# Editing a minibinder against RBBP9

The target is the serine hydrolase RBBP9.

Target sequence: MASPSKAVIVPGNGGGDVTTHGWYGWVKKELEKIPGFQCLAKNMPDPITARESIWLPFMETELHCDEKTIIIGHSSGAIAAMRYAETHRVYAIVLVSAYTSDLGDENERASGYFTRPWQWEKIKANCPYIVQFGSTDDPFLPWKEQQEVADRLETKLHKFTDCGHFQNTEFHELITVVKSLLKVPA

Starting binder sequence: QEEKYEENQYENFKIFGELMKFVYELKKEGKSSDEIMKLFEERLDEKKDFLTDKVIEYFKKYAKDFLKQ

In silico complex, binder last:
């Protein structure tokens, strides 16, 4: 089994420049300190609706997500990471603020991610390591949906009560998780 | 009680989507970031009775960060 060679950060929708919003730029800089390891983060096209038909091809062609990639997805980016793993082999997905439904929202419905059942077993077959960060006080995402992701994908769940929607500017536990994934034998 | 908490989360997400679409469309029309922030804050103020202070701060941060591009 190939060792992972890079991480890709897929941001949440609406956040603006991936290098300055939230923790994305900080995590990228920290991971780039690891010898022989790359971290890619690019501003996504279709930044408000985050349409699956646009984001998944971009992840393949512009972010080069492959079997040596750890995909770090936040909110809409976590949704994109899960859908990507249904049909593509990746080393790991690290899900931050994941959910499962369009939440009754027209914009989420228009994204295309929620038009069909989740293929949980295909995600697990394509992705040997699944880590999840979730917070029970998220002002947007019901805990029941975050728990559903954890149950169905059998994630390594890091559960918090006070991190909201993970709008922090530094994310030390995420760095620790990625480093531990680099040490796991193939 | 659980239904009411979930209703707030759904309402927060709906309002976020509406506000960010508004910001995006104004930016596509070529309005300045300062003008967009003014119009955004007026629209956000109209929604404040449905939002906590912490959520309002989240929305403002999203708009500011989006417009820095």
């Amino acid at each position: 089994m190939a060792s992972p060679s890079k991480a890709v950060i897929v941001p949440g929708n609406g956040g603006g420049d991936v290098t300055t919003h939230g923790w994305y730029g900080w995590v990228k800089k920290e991971l780039e300190k690891i010898p022989g390891f790359q971290c890619l983060a690019k501003n996504m096209p279709d930044p408000i609706t985050a349409r699956e038909s646009i984001w998944l091809p971009f992840m393949e062609t512009e972010l080069h997500c492959d079997e040596k990639t750890i995909i770090i997805g936040h909110s809409s980016g976590a949704i994109a990471a899960m859908r990507y793993a249904e049909t593509h082999r990746v080393y790991a997905i690290v899900l931050v603020s994941a959910y499962t439904s369009d939440l009754g929202d027209e914009n989420e419905r228009a994204s295309g991610y929620f038009t069909r059942p989740w293929q949980w077993e295909k995600i697990k077959a394509n992705c040997p390591y699944i880590v999840q960060f979730g917070s029970t006080d998220d002002p947007f995402l019901p805990w029941k949906e975050q728990q559903e992701v954890a149950d169905r994908l059998e994630t390594k769940l890091h559960k918090f009560t006070d991190c909201g929607h993970f709008q922090n500017t530094e994310f030390h536990e995420l760095i620790t998780v990625v480093k531990s994934l680099l040490k796991v034998p193939a | 009680q659980e239904e009411k908490y979930e209703e707030n989360q759904y309402e927060n997400f709906k309002i976020f989507g509406e506000l960010m679409k508004f910001v995006y469309e104004l930016k596509k029309e070529g309005k300045s970031s300062d003008e967009i922030m003014k119009l955004f804050e007026e629209r956000l103020d109209e929604k404040k009775d449905f939002l906590t202070d912490k959520v309002i701060e989240y929305f403002k941060k999203y708009a500011k960060d989006f417009l820095k591009q």

All structures and binding effects described here come from computation, and none has been measured in a laboratory.

1. Changing the binder's Glu6 to Trp, Asn12 to Phe, Tyr24 to Met and Phe66 to Leu is predicted to weaken binding greatly. In the starting binder, our first reference, Glu6 forms a salt bridge with target Lys144, Asn12 hydrogen-bonds to the backbone of target Pro139, and both aromatic rings rest against target Pro47 and Ile48. The edited binder cannot be placed reliably, so the costly edit is unclear. The reference stays.

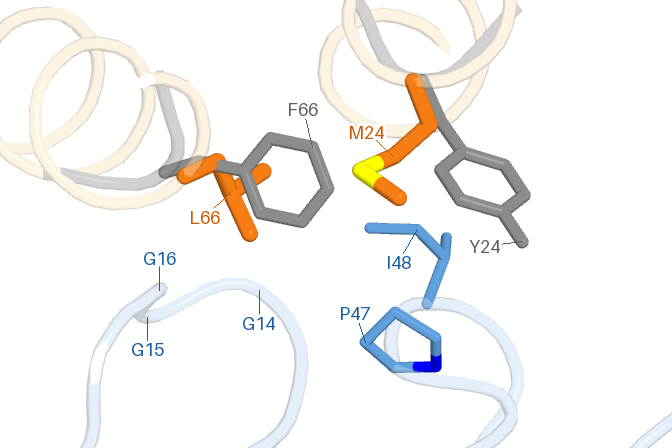
Phe66 to Leu and Tyr24 to Met, overlaid on the earlier pose near target Pro47 and Ile48, with old side chains gray, new ones orange and target residues blue. The close-ups each come from a single predicted structure, whose polar contacts are dashed; the text goes by what most predictions agree on, which may be fewer bonds.

2. With the single edit Asp65 to Trp, the design ranks far lower and is dropped. Asp65, on the binder's third helix, hydrogen-bonds to target His21. No dependable arrangement emerges with tryptophan, whose bulky ring may be a poor substitute for that short polar contact.

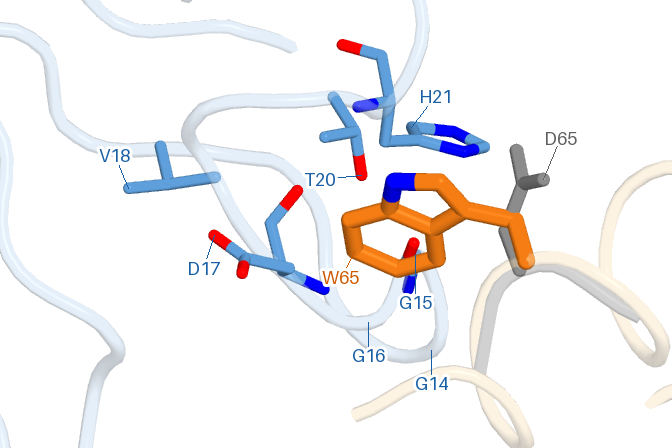
Asp65 to Trp, overlaid on the earlier pose near target Thr20 and His21.

3. Phe66 to Tyr is predicted to strengthen binding, making this design the reference. The ring leaves target Pro47 and Ile48, keeps Gly16 and adds Gly15. Binder Tyr24 gains a hydrogen bond to the backbone of target Gly14, and binder Phe16 meets target Phe140, while binder Met20 and Lys21 lose contacts. A more polar ring may suit this glycine loop's exposed backbone, though the new hydroxyl shows no hydrogen bond to the target.

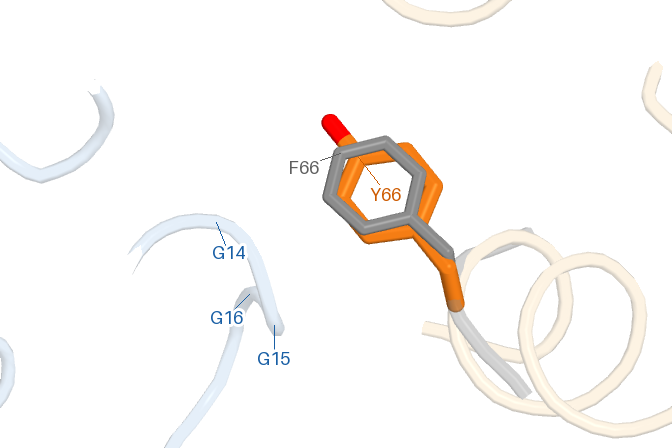
Phe66 to Tyr beside target Gly14, Gly15 and Gly16, with the old binder overlaid on the new pose.

4. Computed binding goes up with Phe13 to Met, Gly17 to Asn and Lys68 to Ala, and all three join the reference. Where glycine had no lasting contact, Asn17 hydrogen-bonds to target Asn13, Asp105 and Glu108 and lies against Asn107. Met13 keeps most of phenylalanine's target partners, including Leu103 and Phe140, while position 68 stays off the interface. The new polar network is a plausible cause, but its effect is not isolated.

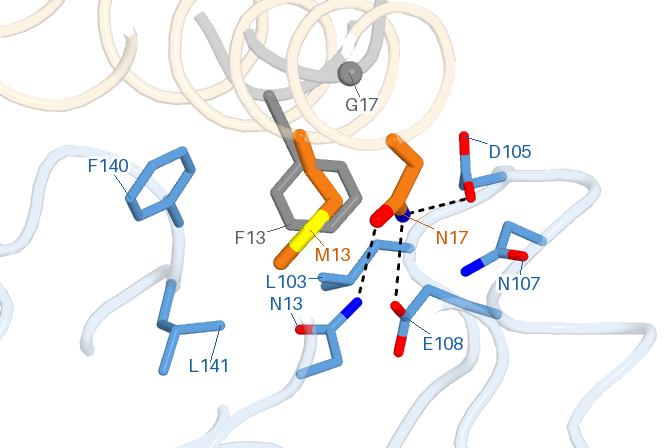
Phe13 to Met and Gly17 to Asn among target Asn13, Leu103, Asp105, Glu108 and Phe140.

5. Gln9 to Ile, Tyr62 to Ile and Asp65 to Tyr are predicted to diminish binding sharply, so none is kept. Isoleucine cannot reproduce Gln9's hydrogen bonds to the backbone of target Asp138 and Leu141. Ile62 loses the target's glycine loop, His21 and a hydrogen bond to Gln167. Tyr65 trades its bond to target His21 for one to the Gln167 backbone. The lost polar anchors probably outweigh the new packing.

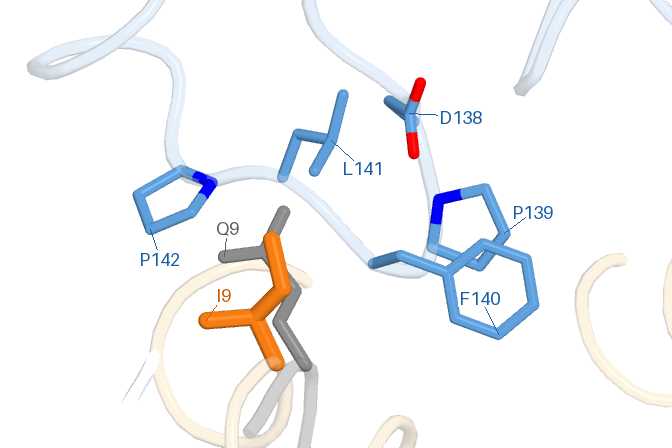
Gln9 to Ile beside the target stretch from Asp138 to Pro142.

6. A design combining Tyr5 to Ser, Asn8 to Pro, Phe16 to Leu and Asn17 to Asp ranks far lower, and the reference holds. Asp17 gives up asparagine's hydrogen bonds and puts a negative charge beside target Asp105. Ser5 loses tyrosine's bond to the backbone of target Asp137, while Leu16 still touches target Phe140. Charge repulsion may contribute, as may proline's tendency to disrupt a helix.

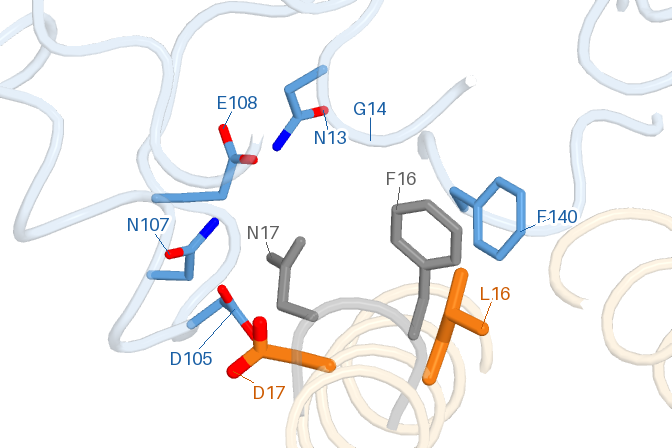
Asn17 to Asp and Phe16 to Leu near target Asp105, Glu108 and Phe140.

7. After Lys14 to Met, Asn17 to Thr and Met20 to Trp, computed binding goes down steeply, and the edits are discarded. Thr17 hydrogen-bonds to target Asp105 but no longer to Asn13 or Glu108. Trp20 bonds to the backbone of target Gly14 but loses Ile48, and Met14 touches target Gly104. New contacts need not mean a better fit: binder Tyr62 also leaves the glycine loop, possibly displaced by tryptophan.

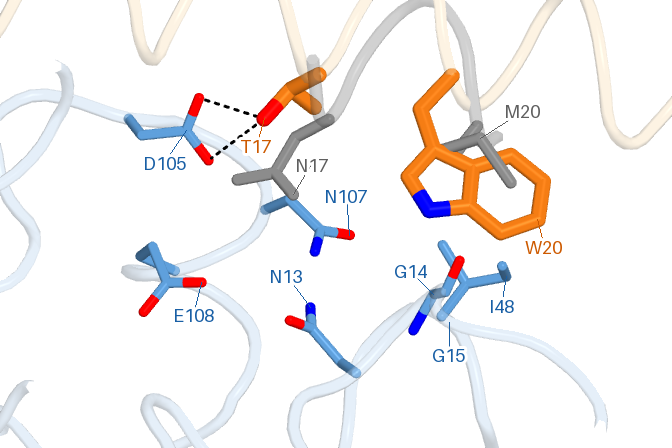
Asn17 to Thr and Met20 to Trp near target Gly14, Ile48 and Asp105.

8. Tyr62 to His, Asp65 to His and Gln69 to Arg leave predicted binding about level, so the reference is unchanged. His62 replaces tyrosine's hydrogen bond to target Gln167 with bonds to His21 and the Gly14 backbone. His65 stays against target His21 and bonds to the Gly22 backbone, while Arg69 only grazes target Thr20. This patch seems to accept alternative polar partners.

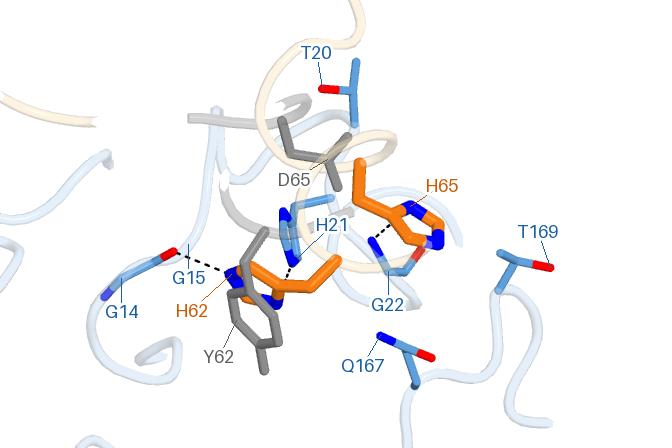
Tyr62 to His and Asp65 to His around target Gly14, His21, Gly22 and Gln167.

9. Computed binding hardly moves with Phe16 to Tyr, Asn17 to Ser, Lys21 to Ala and Lys64 to Glu, which are not carried forward. Tyr16 retains target Phe140, and neither Ala21 nor Glu64 engages the target. Ser17 keeps only the bond to target Asp105, so asparagine's full network appears dispensable here. A new bond from binder Tyr10 to target Glu145 may help compensate.

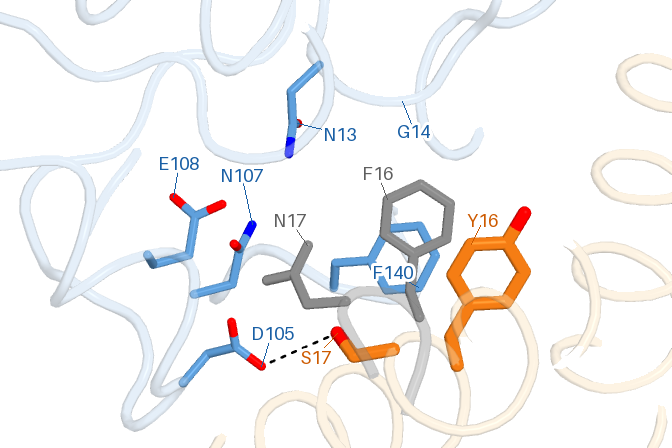
Asn17 to Ser and Phe16 to Tyr near target Asp105 and Phe140.

10. Together, Lys21 to Ile, Tyr24 to Lys and Asp65 to Phe are predicted to weaken binding severely, and are set aside. They remove the ring that covers target Pro47 and Ile48, along with the side chain that hydrogen-bonds to target His21. Either loss could matter, but the modelled complex is too uncertain to reveal the new contacts.

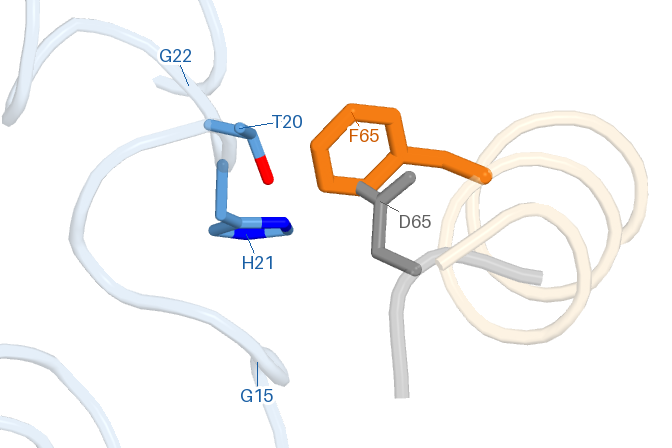
Asp65 to Phe near target Thr20, His21 and Gly22.

11. On its own, Tyr24 to Leu ranks far lower, so tyrosine stays. Leucine still touches target Ile48 but misses Pro47. Binder Met20 also loses its contacts, and binder Asn17 loses its bond to target Asn13. Hydrophobicity alone seems insufficient here, perhaps because a flat aromatic ring fits against proline better than a short, branched chain does.

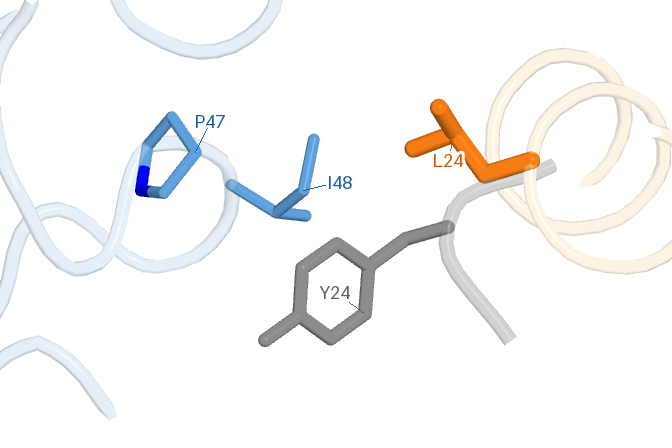
Tyr24 to Leu beside target Pro47 and Ile48.

12. Computed binding goes down with Gln9 to Asn, Tyr10 to His, Met20 to Val and Lys21 to Arg, leaving the reference in place. The shorter Asn9 bonds to the target backbone at Asp138 and Pro139, missing Leu141, and His10 loses target Pro142. Val20 preserves methionine's partners, and Arg21 adds bonds to target Thr49 and Asn107. Reduced reach at binder positions 9 and 10 may outweigh those gains.

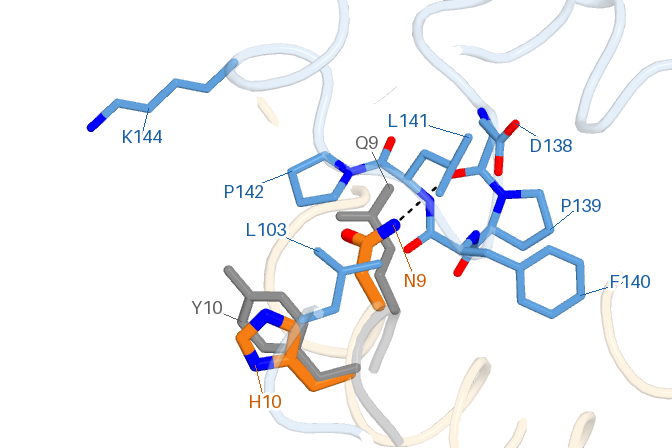
Gln9 to Asn and Tyr10 to His near target Leu103, Asp138, Leu141 and Pro142.

13. Asn8 to Gln makes essentially no difference to predicted binding and is not adopted. Both side chains merely brush target Pro139, which suggests that a slightly longer amide has little to gain at this edge of the interface.

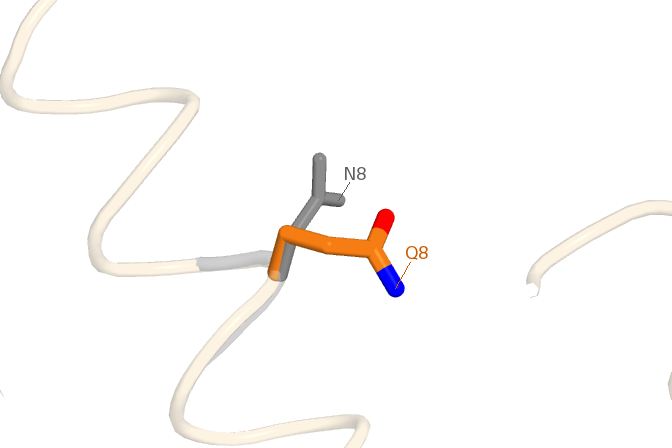
Asn8 to Gln, with no target residue near enough to be drawn.

14. Tyr5 to Ala, Asn12 to Ser, Lys14 to Arg and Asn17 to Asp are predicted to diminish binding greatly, and the reference stands. The replaced Tyr5 and Asn12 bond to the target backbone at Asp137 and Pro139, while position 17 faces the target's acidic Asp105 and Glu108. Repulsion is again a suspect, though there is no trustworthy pose to check it against.

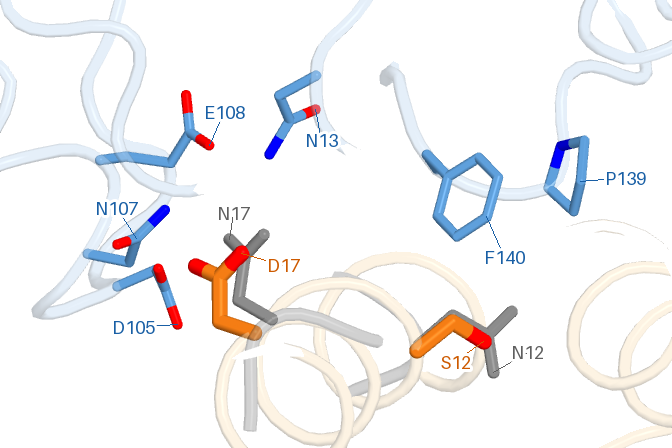
Asn17 to Asp and Asn12 to Ser, overlaid on the earlier pose near target Asp105, Glu108 and Pro139.

15. Tyr10 to Arg, Lys61 to Tyr, Tyr62 to Asn and Asp65 to Ser are predicted to boost binding, and all enter the reference. Unlike lysine, Tyr61 engages the target, lying against His21 and Gln167 and bonding to the Gly22 backbone. Asn62 and Ser65 both hydrogen-bond to target His21. Arg10 keeps target Leu103 but brings positive charge near Lys144. The arrangement around His21 may drive the gain, though no edit can be credited alone.

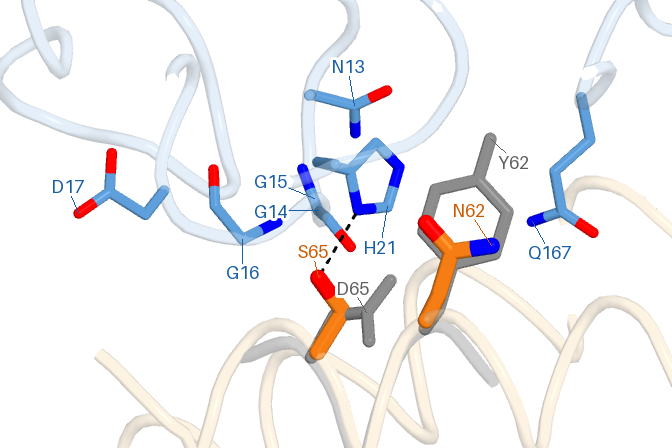
Tyr62 to Asn and Asp65 to Ser near target Gly14, His21 and Gln167.

Design 15 is the best overall and ranks far higher than the start, combining the edits of designs 3, 4 and 15.

Final binder sequence: QEEKYEENQRENMKIFNELMKFVYELKKEGKSSDEIMKLFEERLDEKKDFLTDKVIEYFKYNAKSYLAQ

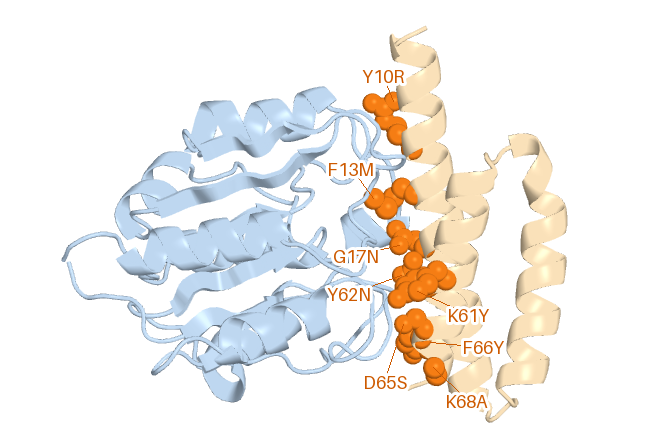
The final complex, with the target pale blue, the binder pale orange and side chains that differ from the start as orange spheres.

On the binder's first helix, the predictions favor amides that reach polar partners: Gln9 and Asn12 for the target backbone around Pro139, and Asn17 for target Asn13, Asp105 and Glu108. Binder Glu6 pairs with target Lys144. Hydrophobic Met13, Phe16, Tyr58 and Phe59 surround target Phe140, while Met20 and the aromatic Tyr24 cover the target's Pro47 and Ile48 patch.

On the third helix, they favor tyrosine at 61 with compact hydrogen-bonding side chains at 62 and 65 around target His21, plus tyrosine at 66 beside the target's glycine loop.

The clearest things to avoid in the binder are leucine at 24 and tryptophan at 65, each tested alone. Combined edits also argue, less directly, against other nonaromatic residues at 24, phenylalanine or tyrosine at 65, a negative charge at 17, and a shorter or nonpolar side chain at 9.